# A helical minibinder against NADH-quinone oxidoreductase subunit C

A loop tryptophan, lying just after a run of isoleucine and leucines, is the landmark of this site on NADH-quinone oxidoreductase subunit C from Chloroflexota. The site consists mostly of loops, with a helix alongside.

Target sequence: MSTILYPENLLEILPDDLKNSINDTNSDSISISPSEVLKFAKFFRNDPRLQMETIISLTGVDYIEFFEIVYHLRSMKRNTSMIFCTQIFDRSDPNLPSVSSIWRGADLQEREVFDLMGIRFTNHPNMSRILLWEGFNGHPLRKDFEYIDLTDKNNAS

The starting binder had 67 residues and three helices: SIEEILKRMKKEAKEAYKKGDKEAFRETLVISARELREAAAEDGSLTEEELKEKFKKALEELEKELN

The predicted pose of the binder on its target:
Amino acid sequence: MSTILYPENLLEILPDDLKNSINDTNSDSISISPSEVLKFAKFFRNDPRLQMETIISLTGVDYIEFFEIVYHLRSMKRNTSMIFCTQIFDRSDPNLPSVSSIWRGADLQEREVFDLMGIRFTNHPNMSRILLWEGFNGHPLRKDFEYIDLTDKNNAS
Amino acid sequence: SIEEILKRMKKEAKEAYKKGDKEAFRETLVISARELREAAAEDGSLTEEELKEKFKKALEELEKELN
Repeated sequence: MSTILYPENLLEILPDDLKNSINDTNSDSISISPSEVLKFAKFFRNDPRLQMETIISLTGVDYIEFFEIVYHLRSMKRNTSMIFCTQIFDRSDPNLPSVSSIWRGADLQEREVFDLMGIRFTNHPNMSRILLWEGFNGHPLRKDFEYIDLTDKNNAS
Repeated sequence: SIEEILKRMKKEAKEAYKKGDKEAFRETLVISARELREAAAEDGSLTEEELKEKFKKALEELEKELN
């Protein structure tokens, strides 16, 4: 079982420039803007007090008003874990920087989020569908997805 | 197994569709997609394209049963 680092613990470690760019905190996680994700990811991995070398999960959530990406990190060396989040308000072209350069474990998970949610991770080495075929119409994890027409009739007709 | 995951997915998605439960339908696809990715990675015998083809066939079968 890992020790959970809560926002209060992270705020004591974060340098002022990162701390000042946090959008919000709750009891479990800090929230940052999508443009800052890569900077925070590098700090979380490299800072000697954190050493978050492993990504446990990278999950997309559709709250209708925005998409949220939840990053669950682990330091095996320190036996700690933490969560941080980002919110994306643009539903027409939701995107943010990939963290696959920081954590190789994010590669396939970002492709899964792209495939099922339609959120693009910029600078990802292969941002393509991983489960759905190329001609599939839509992203089934979105709350506005219409499941009645699961295949793309427009291309078939 | 991948085949067991696909069978369960089709059953649960059909039940959710009949109830008009869009949230349960989406959740079934999410859980199944994650299980399929994990099972394929553990098994190692399927290529990415083979997994996509199996998932495509399962969804096509589901769509036929719903219509």

All structures and binding effects described here were inferred by computation, and none was observed experimentally. Each mutant was made from, and compared with, the best design up to that point, called the parent sequence. Residues numbered above 100 belong to the target, and all others to the binder.

## Helix 3 and the Arg129–Phe136 loop

L51R/K52E left predicted affinity about level and was not kept. In helix 3, Leu51 had touched target Leu131, while Lys52 had lain along Ile130 to Leu132 and hydrogen-bonded to the Arg129 backbone. The binder adopted another pose, with Glu52 against Arg104 and Gly105 and Arg51 lacking a regular partner.

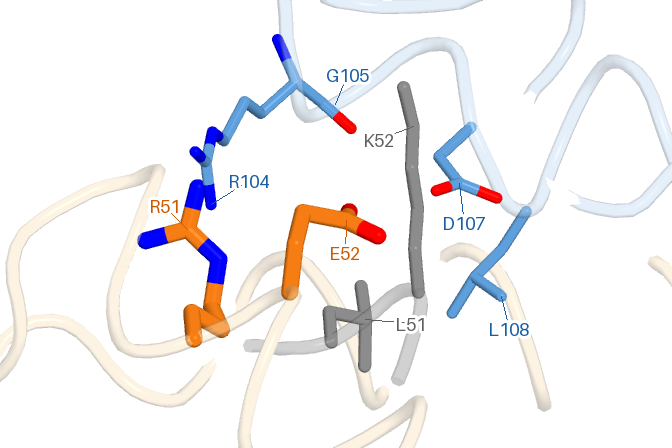
L51R/K52E near target Arg104, Gly105 and Leu108, with the old binder laid onto the new pose (old side chains gray, new orange, target blue). Dashes in these pictures mark polar contacts in a single prediction; a bond that most other predictions lack is treated as absent in the text.

L51I/L59Y was a far better predicted binder and became the parent sequence. Leu59 had reached only target Trp133, whereas Tyr59 also met Phe136, and Ile51 gave up the Leu131 contact. A broad ring spanning both target aromatics is the likeliest explanation, although neither change was tested alone.

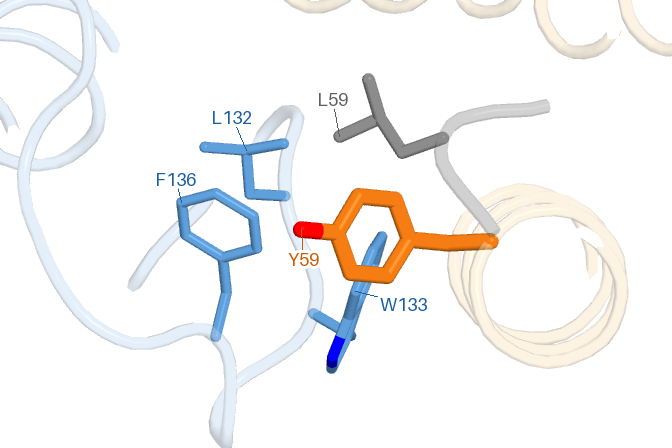
L59Y beside target Leu132, Trp133 and Phe136.

## The aromatic surfaces of Tyr147 and Trp133

F25Y/L29W was expected to hurt badly and was dropped. In helix 2, Tyr25 kept the phenylalanine's contact with target Tyr147, but Trp29 turned to Tyr147 as well, abandoning the Phe136 that Leu29 had touched. The indole may have been too large for the leucine's place.

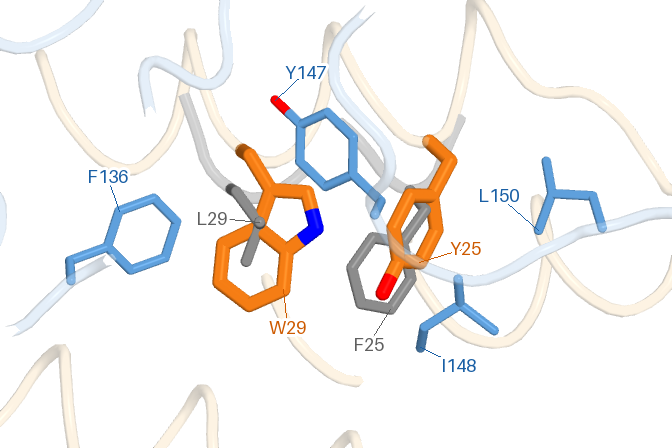
F25Y/L29W with target Phe136, Tyr147 and Leu150.

Y17M/Y59P/E63D came out far behind in the prediction. The pose changed, with Met17 in helix 1 trading target Tyr147 for Trp133 and Asn155 while staying on Leu150. Pro59 lost both aromatic partners, and Asp63 lost the glutamate's marginal contacts. Proline lacks a backbone NH and may also have distorted helix 3.

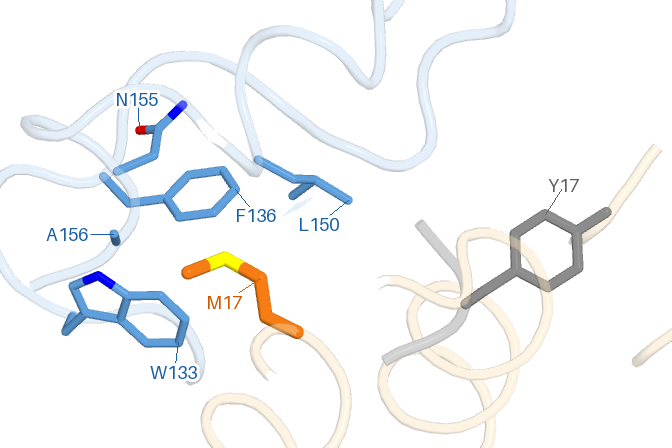
Y17M near target Trp133, Leu150 and Asn155, with the old binder laid onto the new pose.

With K56W alone, predicted affinity fell sharply. Lysine and tryptophan both rested against target Trp133, so the contacts do not explain the loss. Perhaps a slender, flexible chain fitted beside that ring more easily than a rigid indole.

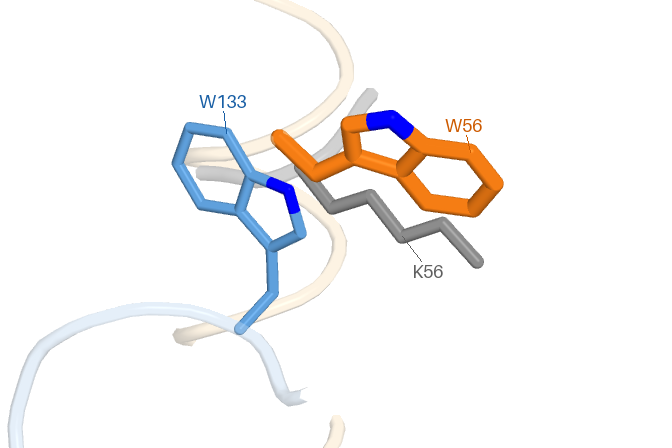
K56W next to target Trp133.

Y17H/K52E/F55L was predicted to be very damaging. His17 hydrogen-bonded to target Tyr147 but let go of Leu150, and Glu52 retained only Trp133, losing the Arg129 backbone bond. Leu55 kept the phenylalanine's partners, Leu132 and Trp133, with a smaller surface. The pose shifted and the Glu48 salt bridge to Arg111 broke, so blame is hard to assign.

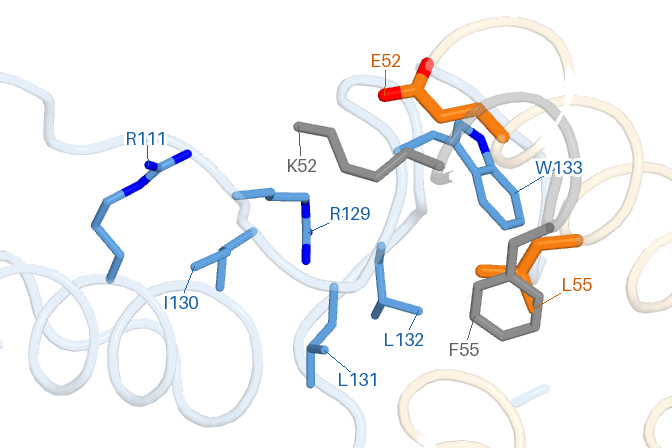
K52E/F55L along target Arg111 and Arg129 to Trp133.

## Helix 1 and the surroundings of Leu131 and Leu132

M9F was expected to help, and it was carried forward. Neither side chain at this helix 1 position consistently touched the target. Elsewhere, Leu29 gained target Pro140, while Arg26 lost its hold on Phe145 and the Pro140 backbone. The benefit was presumably indirect, perhaps through firmer packing within the binder.

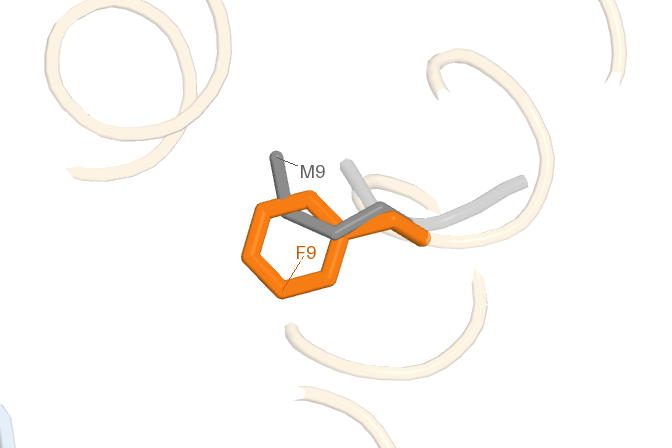
M9F, with no target residue close enough to draw.

F25H/A33I was a much poorer predicted binder. His25 kept target Tyr147 but lost Ile148. Ile33 reached beyond the alanine's Leu131 to Leu116 and Leu132, yet Val30 lost Leu116 and Arg34 lost its salt bridge to Glu112. Added bulk in helix 2 may have displaced its neighbors.

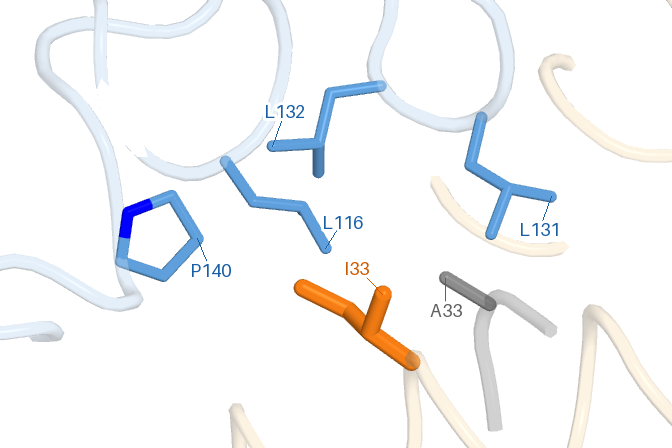
A33I among target Leu116, Leu131 and Leu132.

R26I/K52D was predicted to be tolerated, without gain, so the parent sequence stayed. Ile26 settled against target Pro140 and Phe145, where the arginine had only grazed Pro140 and Arg142. Asp52 kept Trp133 but lost the leucines, the Arg129 bond and a Glu134 salt bridge. Relief of repulsion from Arg111, or new Arg37 hydrogen bonds to the target backbone, may have compensated.

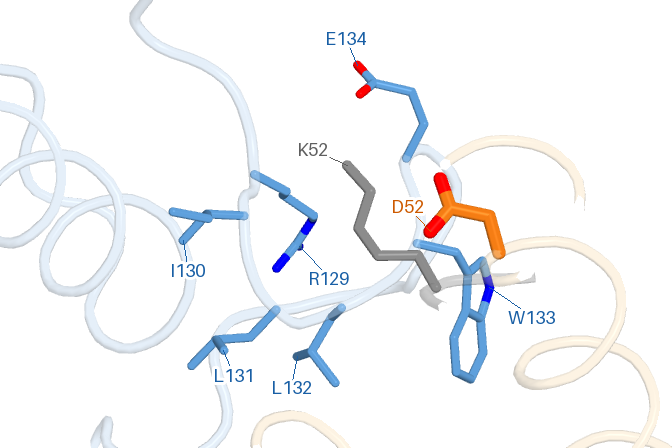
K52D beside target Arg129 to Glu134.

F25V/L29S/E48S was expected to hurt severely, and no reliable complex could be modelled. Phe25 had covered target Tyr147 and Ile148, Leu29 had met Leu132, Phe136 and Pro140, and Glu48 had paired with Arg111. Shrinking them together probably removed too much nonpolar surface along with a charge pair.

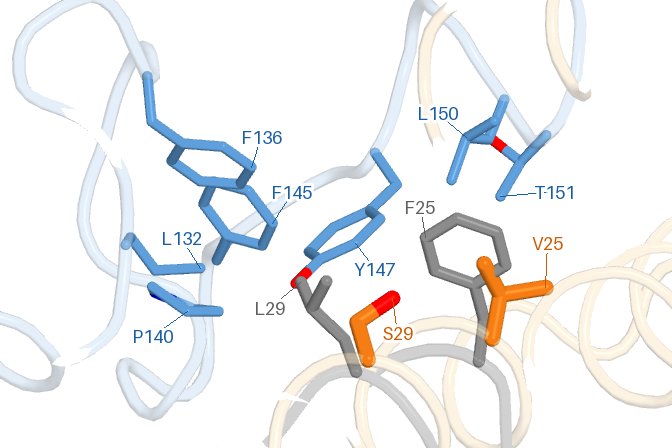
F25V/L29S with target Leu132, Phe136, Pro140 and Tyr147.

R37L/K52I/N67A came out behind in the prediction. Leu37 preserved the arginine's contacts with target Ile130 and Leu131, and terminal Ala67 lost the asparagine's Lys153 contact. Ile52 touched Ile130 and Trp133 but could not make the lysine's polar bonds. Asp52 had lacked those too, so their loss is an incomplete explanation.

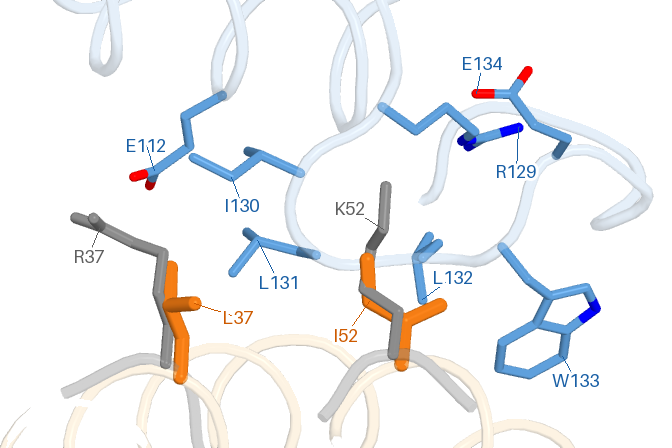
R37L/K52I along target Glu112 and Arg129 to Glu134.

E27R made no real difference to predicted affinity and was not retained. Neither side chain at this helix 2 position engaged the target, which probably explains why reversing the charge mattered so little.

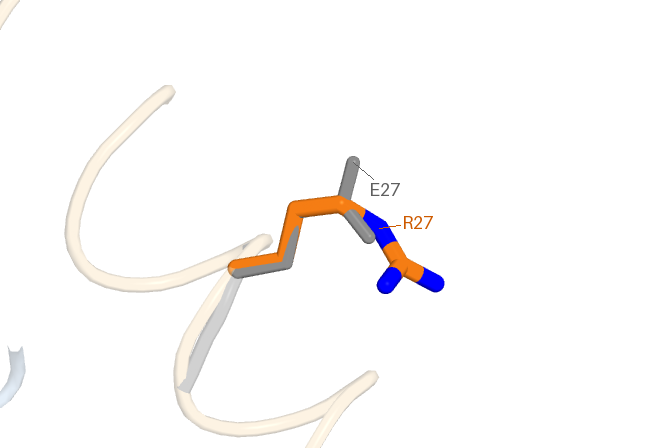
E27R, with no target residue in drawing range.

## Helix 2 against Leu116, Pro140 and Leu141

Predicted affinity dropped steeply with V30M/R34V/F55I, which yielded no trustworthy pose. Val30 had nestled among target Leu116, Pro140 and Leu141, Arg34 had paired with Glu112, and Phe55 had lain against Leu132 and Trp133. Any of these could have mattered, as the changes were not separated.

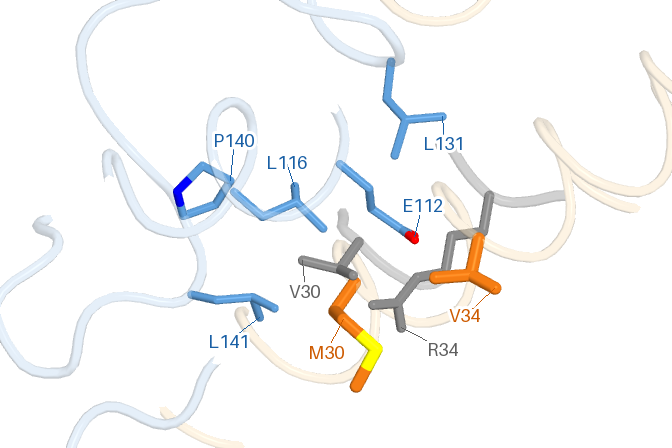
V30M/R34V near target Glu112, Leu116, Pro140 and Leu141.

V30D by itself was predicted to be highly damaging. Aspartate kept only target Leu141 from the valine's partners, and Leu29 lost Phe136. A carboxylate is costly to strip of water, and this nonpolar patch probably offered nothing in return. A new salt bridge between Glu23 and target Lys143 did not rescue it.

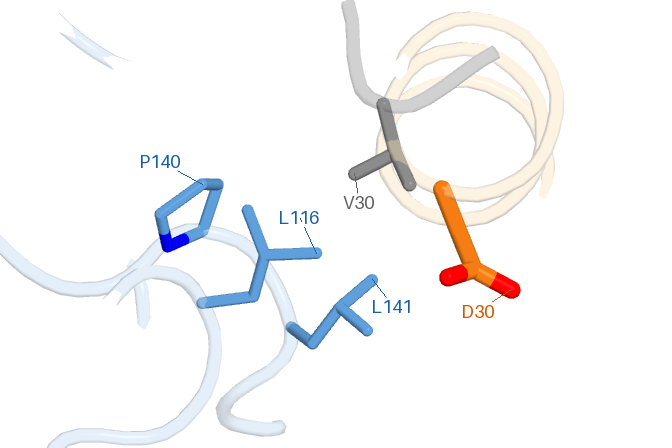
V30D facing target Leu116, Pro140 and Leu141.

R26K/I31D/A41I was predicted to be advantageous and became the parent sequence. Unlike the loosely engaged arginine, Lys26 hydrogen-bonded to the target's Arg142 backbone and leaned on Phe145. Positions 31 and 41 stayed off the target, but could have acted through the binder's fold, so lysine cannot take sole credit.

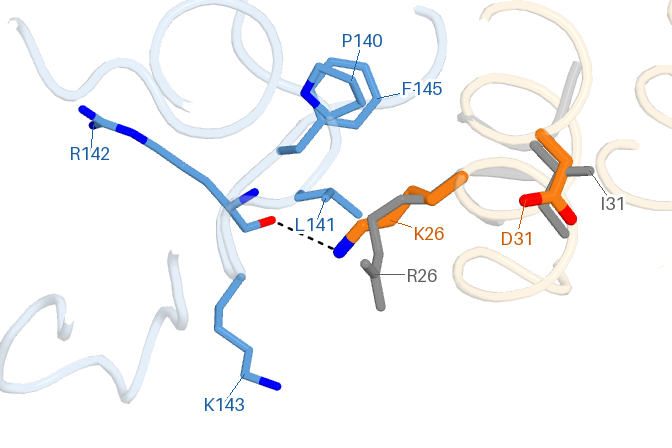
R26K/I31D near target Pro140 to Lys143 and Phe145.

## From Leu150 to the central leucines

L66Y/N67D came out about even in the prediction and was left aside. At the end of helix 3, tyrosine touched target Leu150 just as leucine had, while Asp67 lost only a faint contact with it. This edge seemed accommodating.

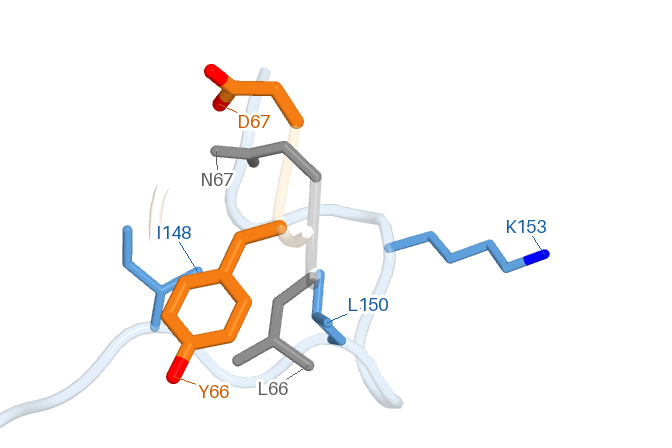
L66Y/N67D beside target Ile148, Leu150 and Lys153.

Y17Q/K22R/A33Y was a far poorer predicted binder. Gln17 lost target Tyr147 and only brushed Leu150, while Arg22 kept Tyr147 and added salt bridges to Asp149 and Asp152. Tyr33 reached much further than alanine, hydrogen-bonding to Asp115, but Leu29 lost Leu132, Val30 lost Leu116 and Arg34 lost Glu112. As with Ile33, bulk here may have pried helix 2 from its seat.

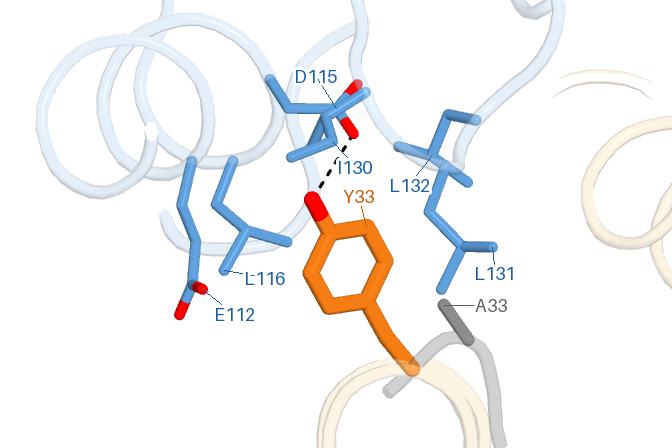
A33Y among target Glu112, Asp115, Leu116, Leu131 and Leu132.

F55H/L66Y lowered predicted affinity. Tyr66 again kept target Leu150, whereas His55 held Trp133 but lost the phenylalanine's contact with Leu132. Since Tyr66 had seemed harmless earlier, the smaller, more polar ring at 55 was the likelier cause.

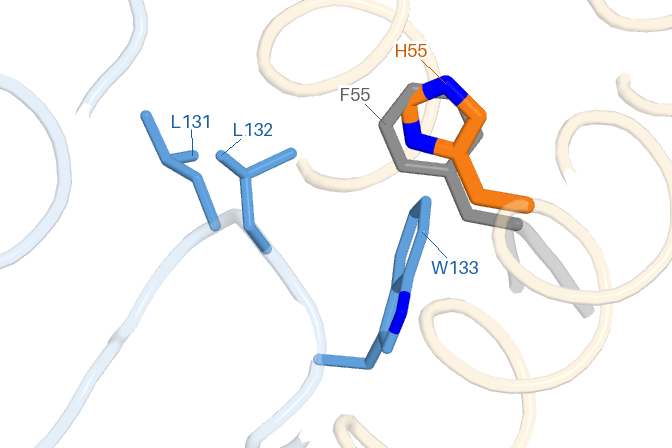
F55H against target Leu131, Leu132 and Trp133.

L29I/F55L/Y59E fell far behind in the prediction. The binder took a different pose, with Ile29 exchanging target Phe136 for Leu116 and Leu141. Leu55 moved to Leu108, and Glu59 merely skimmed Arg111 and Arg129. Removing both rings from helix 3 plausibly released its grip on Trp133.

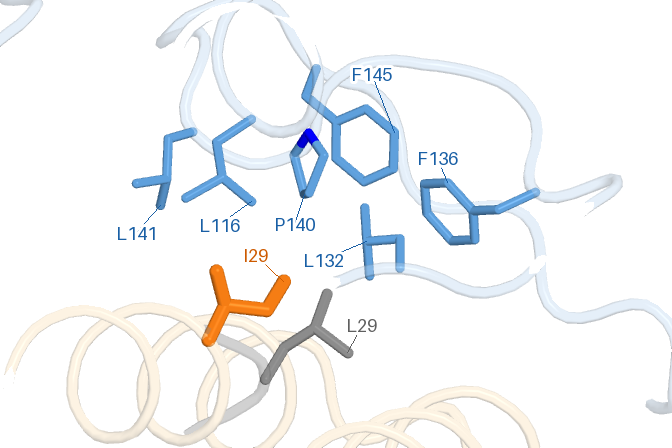
L29I among target Leu116, Leu132, Phe136, Pro140 and Leu141.

## The interface as a whole

The best design carried M9F/R26K/I31D/A41I/L51I/L59Y. It was a far better predicted binder than the start, with a confidently modelled interface.

Final sequence: SIEEILKRFKKEAKEAYKKGDKEAFKETLVDSARELREAAIEDGSLTEEEIKEKFKKAYEELEKELN

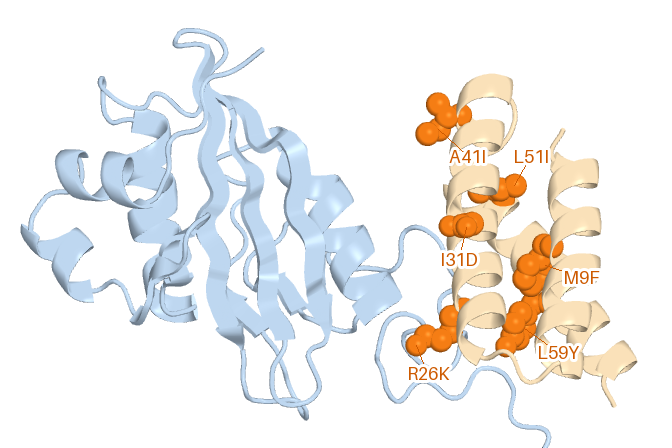
The final complex, with the target pale blue, the binder pale orange and side chains that differ from the start as orange spheres.

The predictions favor a nonpolar center with well-fitted side chains. On helix 3, that means Phe55 against target Leu132 and Trp133, Tyr59 across Trp133 and Phe136, and a slender Lys56 beside Trp133. On helix 2, it means Leu29 against Leu132, Phe136 and Pro140, Val30 in the Leu116, Pro140 and Leu141 patch, and a small residue at 33. The rings of Tyr17 and Phe25 cover target Tyr147.

Around this center, the favored design pairs Arg34 with target Glu112 and Glu48 with Arg111, and offers Lys26 and Lys52 to the target backbone, though those lysines appeared replaceable. Positions 27 and 66 look permissive, and phenylalanine at 9 is favored without touching the target.

The predictions argue most directly against aspartate at 30 and tryptophan at 56, each tested alone. Combined changes also warn against bulk at 33, resizing Leu29 and replacing the rings at 17, 25, 55 or 59, even when new contacts appear in exchange.